# Mutations in a nanobody modelled against a phage helix-turn-helix protein

An arginine at the end of a helix, a turn or two from a pair of acidic side chains, is the most distinctive residue of the site examined here. The target is a helix-turn-helix domain containing protein from an uncultured Caudovirales phage, and the binder is a nanobody. All structures and changes in binding are computed, and none is measured in the laboratory.

Target sequence: MGKLLKQIEATPVNGGGLKSTVDLAIQSMQGEDREDLVCALRNPTISASVISQVLKENDCNISRTAILRWRNREGI

Starting nanobody: QVQLQESGGGLVQAGGSLRLSCAASGSISHYAFETWYRQAPGKQREWVATMYTEAVITYASSVEGRFTLSRDNAKNTVYLQMNSLKPEDTAVYYCNLRQGSESYWGQGTQVTVSS

Predicted complex (target, then binder):
Amino acid sequence: MGKLLKQIEATPVNGGGLKSTVDLAIQSMQGEDREDLVCALRNPTISASVISQVLKENDCNISRTAILRWRNREGI
Amino acid sequence: QVQLQESGGGLVQAGGSLRLSCAASGSISHYAFETWYRQAPGKQREWVATMYTEAVITYASSVEGRFTLSRDNAKNTVYLQMNSLKPEDTAVYYCNLRQGSESYWGQGTQVTVSS
Repeated sequence: MGKLLKQIEATPVNGGGLKSTVDLAIQSMQGEDREDLVCALRNPTISASVISQVLKENDCNISRTAILRWRNREGI
Repeated sequence: QVQLQESGGGLVQAGGSLRLSCAASGSISHYAFETWYRQAPGKQREWVATMYTEAVITYASSVEGRFTLSRDNAKNTVYLQMNSLKPEDTAVYYCNLRQGSESYWGQGTQVTVSS
């Protein structure tokens, strides 16, 4: 627990807004893939579980819970 | 359907600043992300900047460090702050909001930078 919490607390949150693991995933993508991911994330009819599963199948490990938390921050 | 109106353009001397606004007729905090483009006479439309999230904003290399995107959800408005303007920045500036497959465009606002 202590090591994980310290790693979480050390994760950068600067730069004009807080960056979650979802924001970092968006930032790591380019072009059409980035736009498609953002459109899916912002569409409340697309389940966070489906998005998480598709991202995992593409070597991007973002949890359903991280997506739900991100949506809450963005007012989705 | 969302309607967009750009404003804040005008004539400014090189080195000056302008703030463009893109006001939406409906909420922009839901289901949309915003992009600015510009088009100079006789040239192709050029991408300027995109706000994907409040924390993920990208800029064309020609404007990075000089232009800043921000939003005010209470006013349904996105802003493009343009500093250190150059004559090369002269163009009509367009805002675009994208929600899924839907895309909404404003009418554009003229920015003219004199040397």

Numbering is sequential along each chain rather than by an antibody scheme. Every mutation is made in the binder, on the current lead, which is the best design so far.

## Glutamate in place of Tyr31

The starting design has no reliable pose, so Tyr31 in CDR1 has no assignable contacts. The predicted outcome of glutamate here is a loss, and the starting design is kept. The variant also lacks a reliable pose, leaving the result unexplained.

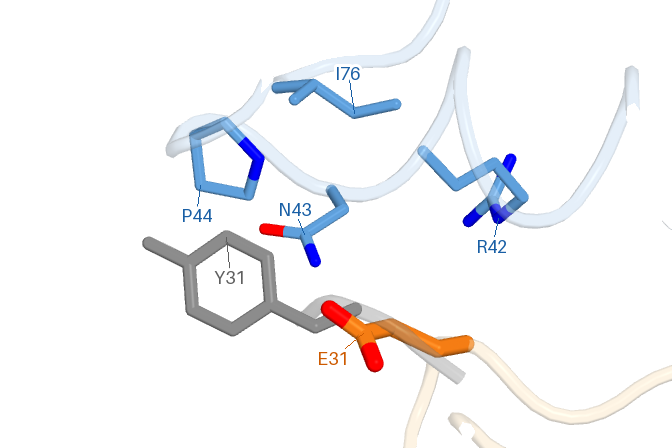
Glutamate (orange, new) in place of Tyr31 (gray, old), with target Arg42, Asn43, Pro44 and Ile76 (blue). In every panel, a dashed line is a polar contact in that particular model; the text follows the consensus of the predictions, so the two can differ.

## Glycine in place of Ala32 and glutamine in place of Glu54

Neither Ala32 in CDR1 nor Glu54 in CDR2 has known contacts. The computed verdict on the pair is a gain, and it becomes the current lead.

A defined pose emerges. The Gly32 backbone hydrogen-bonds to target Arg42, while Gln54 bonds to the backbone of target Arg73, packs against Glu74 and bonds to it through its own backbone. Glycine may let the loop approach closely, but the two mutations cannot be credited separately.

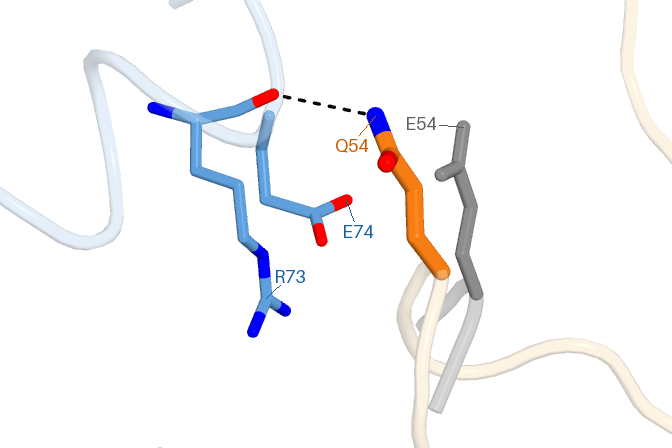
Glutamine in place of Glu54, with target Arg73 and Glu74.

## Tryptophan in place of Tyr31 and arginine in place of Tyr52

Tyr31 rests against target Arg42 and Asn43, and Tyr52 in CDR2 against Arg34 and Val38. Together the mutations make for a much worse predicted binder, with no dependable pose. Added bulk at 31 or a positive charge beside target Arg34 could be responsible.

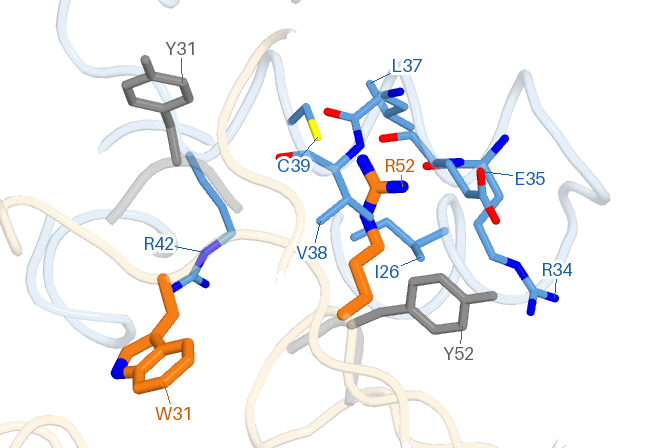
Arginine in place of Tyr52 and tryptophan in place of Tyr31, laid onto the earlier pose, with target Arg34, Val38 and Arg42.

## Glutamate in place of Tyr31, with Gly32 and Gln54 present

Tyr31 still lies against target Arg42 and Asn43. In this background glutamate is predicted to enhance affinity, and it is carried forward.

Glu31 packs against target Pro44, and the binder's Tyr52 gains a backbone hydrogen bond to Arg42. Removing the ring may let the loops settle around that arginine. The same mutation hurt the starting design, so its benefit appears to depend on an established pose.

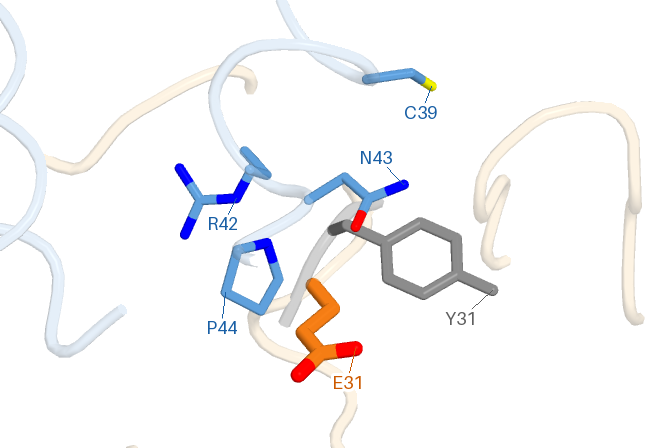
Glutamate in place of Tyr31, with target Cys39, Arg42, Asn43 and Pro44.

## Proline in place of Tyr52

Tyr52 contacts target Arg34 and Val38, and its backbone bonds to Arg42. Carrying proline, the binder is probably far weaker than the current lead. The model cannot place it with confidence, plausibly because proline removes the aromatic ring and constrains the backbone.

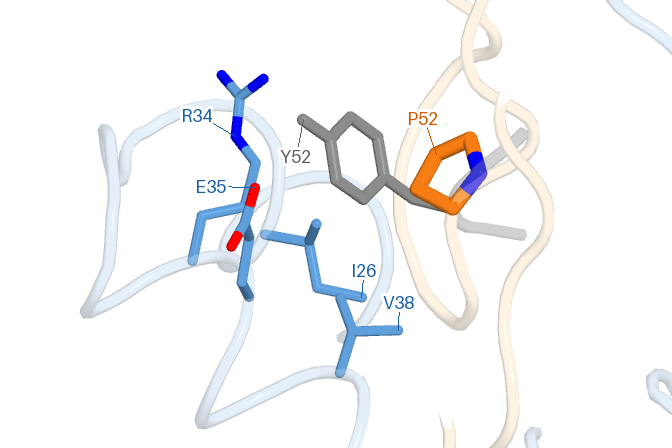
Proline in place of Tyr52, laid onto the earlier pose, with target Ile26, Arg34, Glu35 and Val38.

## Tyrosine in place of Thr53

Thr53 in CDR2 hydrogen-bonds to target Asp23 and lies against Trp70. With tyrosine installed, the binder is expected to be greatly inferior. No reliable pose remains, which suggests that the space is too tight for a ring.

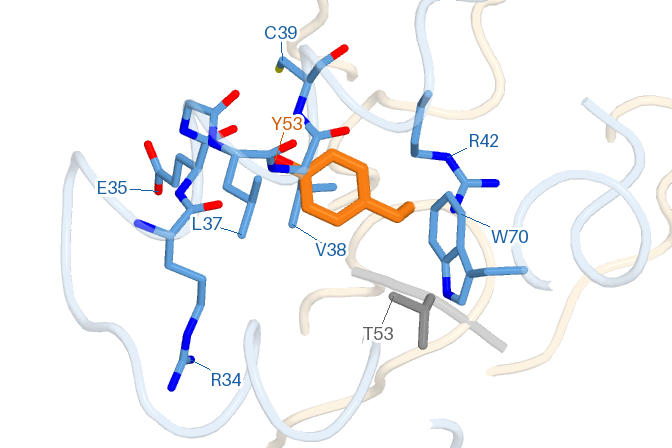
Tyrosine in place of Thr53, laid onto the earlier pose, with target residues including Val38, Arg42 and Trp70.

## Aspartate in place of Tyr52 and threonine in place of Gly100

Tyr52 contacts target Arg34, Val38 and Arg42, whereas Gly100 in CDR3 only grazes Cys39. The predicted outcome for target engagement is a large loss, and the pose becomes uncertain. Aspartate probably cannot cover Val38 as a ring does, although threonine may share the blame.

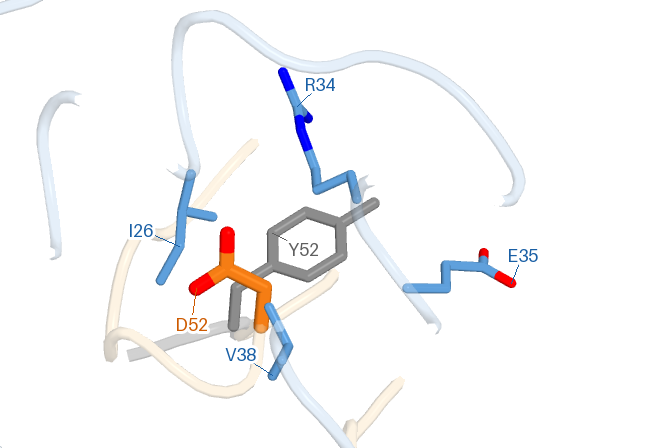
Aspartate in place of Tyr52, laid onto the earlier pose, with target Ile26, Arg34, Glu35 and Val38.

## Arginine in place of His30 and glycine in place of Arg98

His30 in CDR1 bonds through its backbone to target Arg42, bonds to the Gly75 backbone and touches Ile76. Arg98 in CDR3 forms salt bridges with target Glu35 and Asp36 and packs against Glu35 and Cys39. The computed verdict is a heavy loss, with no settled pose. Glycine cannot form salt bridges, and arginine at 30 may repel target Arg42, but their effects are not separable.

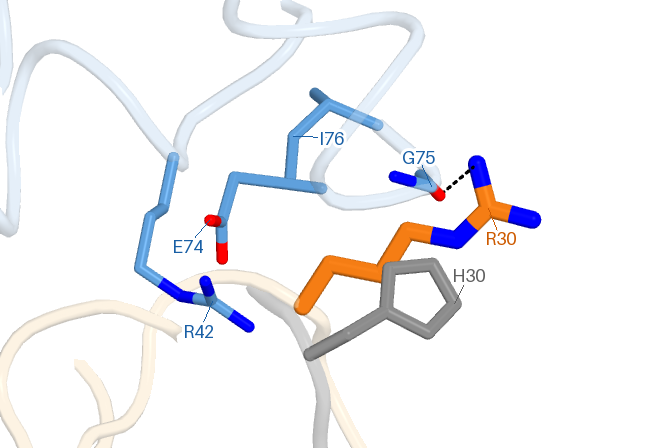
Arginine in place of His30, with target Arg42, Glu74, Gly75 and Ile76.

## Asparagine in place of Arg98

Arg98, which pairs with target Glu35 and Asp36 and touches Cys39, now changes alone. Asparagine makes for a much worse predicted binder.

Asn98 merely brushes Cys39, both salt bridges disappear, and the binder's Tyr52 loses its bond to Arg42. The acidic patch appears to need a long, positively charged partner.

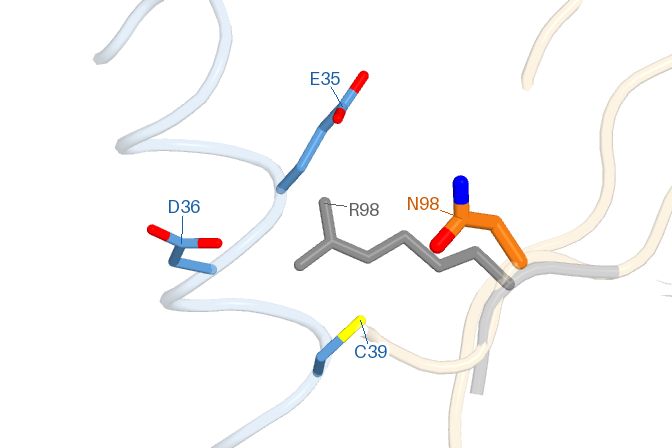
Asparagine in place of Arg98, with target Glu35, Asp36 and Cys39.

## Asparagine in place of Gly32

Gly32 bonds to target Arg42 through its backbone. Asparagine is predicted to reduce affinity sharply and yields no trustworthy pose. The starting design, with alanine here, also lacked one, so this position may have no room for a side chain.

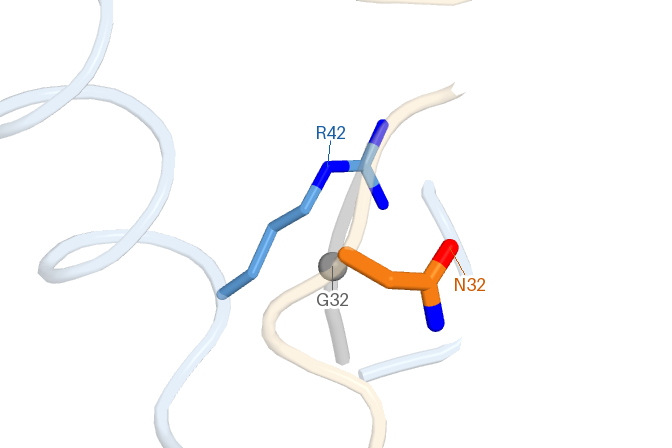
Asparagine in place of Gly32, with target Arg42.

## Tyrosine in place of Phe33

Phe33 in CDR1 lies against target Glu35, Val38 and Cys39. Carrying tyrosine, the binder is probably about as strong as the current lead, which is retained.

Tyr33 keeps the same packing, although the binder's framework Asn73 loses a hydrogen bond to the backbone of target Glu74. The ring seems to do the work, with no net benefit from the hydroxyl.

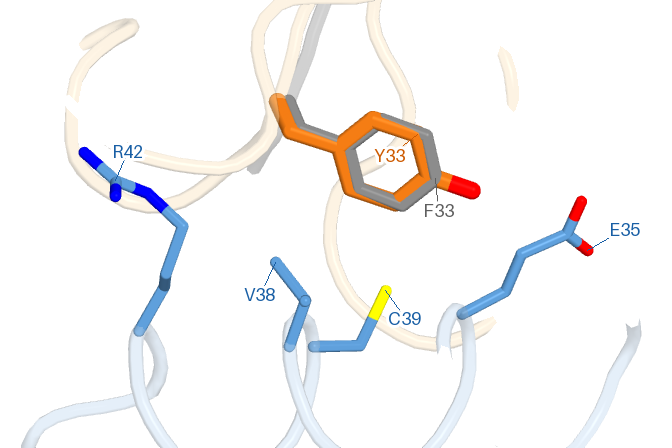
Tyrosine in place of Phe33, with target Glu35, Val38, Cys39 and Arg42.

## Methionine in place of Phe33 and arginine in place of Gln54

Phe33 covers target Glu35, Val38 and Cys39, and Gln54 bonds to Arg73 and Glu74. With both mutations installed, the binder is expected to be far inferior.

Arg54 preserves the glutamine's contacts, but Met33 no longer reaches Cys39, and the binder's Tyr52 loses its bond to Arg42. Poorer packing at 33 or a positive charge near target Arg73 could each contribute.

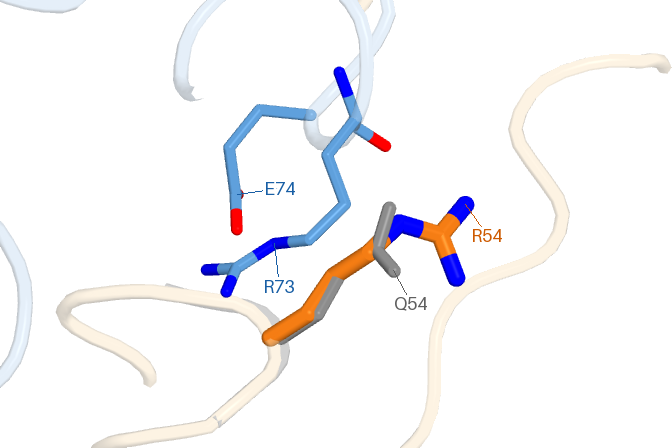
Arginine in place of Gln54, with target Arg73 and Glu74.

## Glutamate in place of Tyr52

Tyr52 lies against target Arg34 and Val38 and bonds to Arg42. The predicted outcome of glutamate is a large loss, with no reliable pose. As with the other replacements here, the likely cost is the ring's packing, which a charge complementary to Arg34 does not offset.

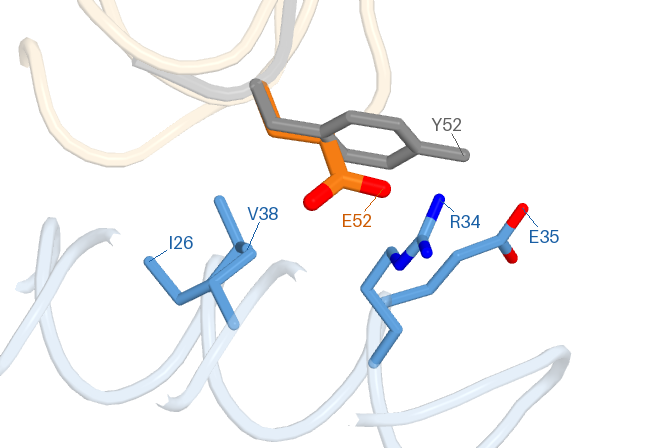
Glutamate in place of Tyr52, laid onto the earlier pose, with target Ile26, Arg34, Glu35 and Val38.

## Serine in place of Thr53

Thr53 bonds to target Asp23 and touches Trp70. The computed verdict on serine is a gain, and the variant becomes the current lead.

Ser53 keeps both contacts, and the binder's Tyr52 now also reaches target Ile26. Dropping a methyl group may let CDR2 sit closer, consistent with the poor result for tyrosine at 53.

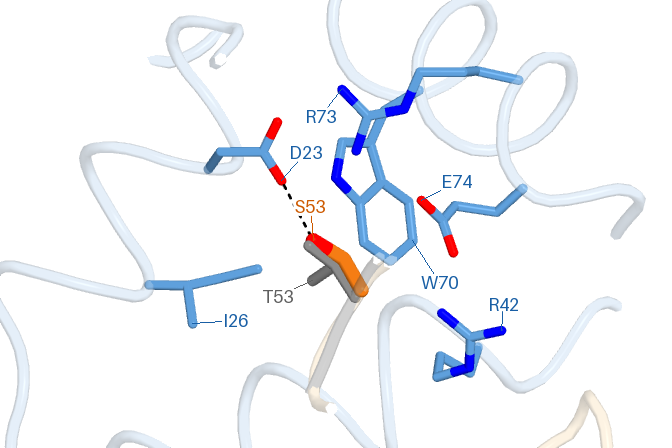
Serine in place of Thr53, with target residues including Asp23, Ile26 and Trp70.

## Glutamate in place of Gln54

Gln54 packs against target Arg73 and Glu74 and hydrogen-bonds to both. Restoring the original glutamate makes for a better predicted binder, and it is carried forward.

Glu54 trades the bond to the Arg73 backbone for a salt bridge with that residue and keeps its other contacts. This apparently outweighs the like charge of target Glu74 and a lost contact between the binder's His30 and target Ile76. The result hints that Gly32 drove the earlier paired gain.

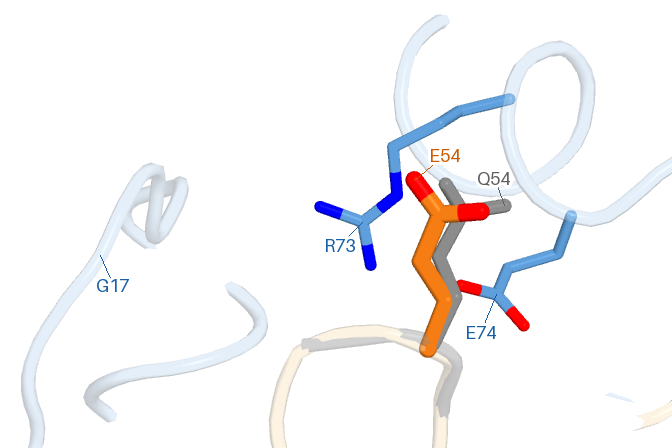
Glutamate in place of Gln54, with target Gly17, Arg73 and Glu74.

## Lysine in place of Phe33

Phe33 packs against target Glu35, Val38 and Cys39. Lysine is predicted to reduce affinity severely, and the pose is no longer dependable. Although Glu35 offers an opposite charge, a flexible, charged chain probably covers Val38 and Cys39 poorly.

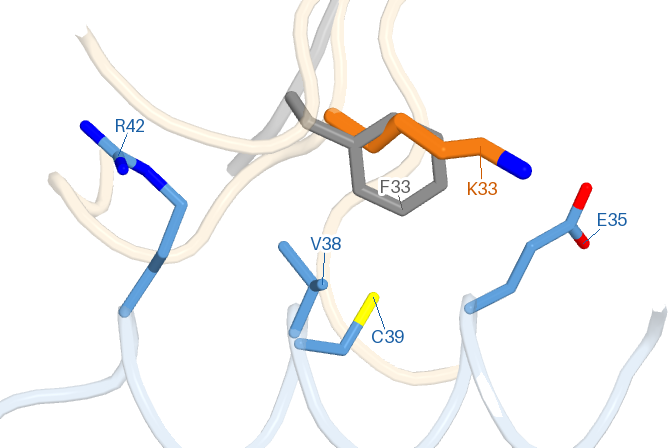
Lysine in place of Phe33, laid onto the earlier pose, with target Glu35, Val38, Cys39 and Arg42.

## Tyrosine in place of Arg98 and phenylalanine in place of Gly100

Arg98 pairs with target Glu35 and Asp36, and Gly100 makes marginal contact with Cys39. Carrying both rings, the binder is probably far weaker than the current lead. It has no reliable pose; losing the salt bridges is a plausible cause, though crowding at 100 may contribute.

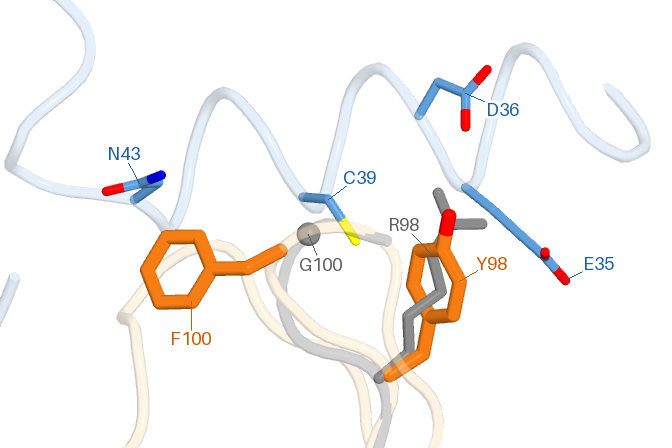
Tyrosine in place of Arg98 and phenylalanine in place of Gly100, laid onto the earlier pose, with target Glu35, Asp36, Cys39 and Asn43.

## The final design

The best design overall carries glutamate in place of Tyr31, glycine in place of Ala32 and serine in place of Thr53. It is predicted to bind far better than the starting design, through a confidently modelled interface.

Final sequence: QVQLQESGGGLVQAGGSLRLSCAASGSISHEGFETWYRQAPGKQREWVATMYSEAVITYASSVEGRFTLSRDNAKNTVYLQMNSLKPEDTAVYYCNLRQGSESYWGQGTQVTVSS

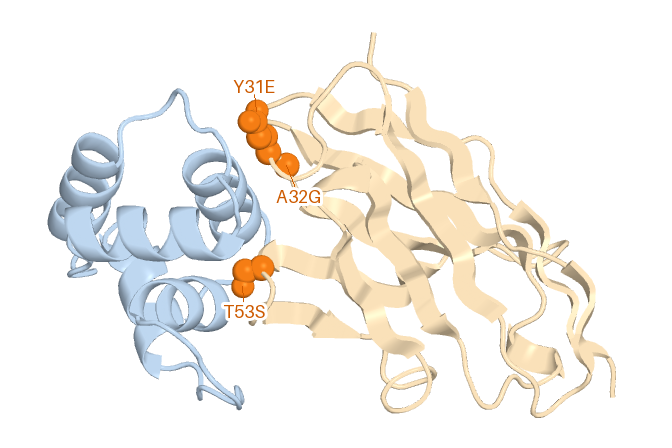
The final complex, with the target pale blue, the binder pale orange and side chains that differ from the start as orange spheres.

## What the target wants from a binder

The predictions favor binder backbone close to target Arg42, which bonds to the main chain at positions 30, 32 and 52. Glycine suits 32, and glutamate suits 31 once that pose is established. Aromatic rings at 33 (phenylalanine or tyrosine) and 52 (tyrosine) flank target Val38, while a small hydroxyl side chain at 53, preferably serine, meets Asp23 and Trp70. The binder's Ala55 and Val56, never varied, extend the contact over target Lys19, Asp23 and Ile26.

Charge is favored at two points: arginine at 98 for target Glu35 and Asp36, and glutamate at 54 for target Arg73. The predictions argue against trading either ring for a charged or nonaromatic side chain, adding bulk at 32 or 53, and removing the positive charge at 98.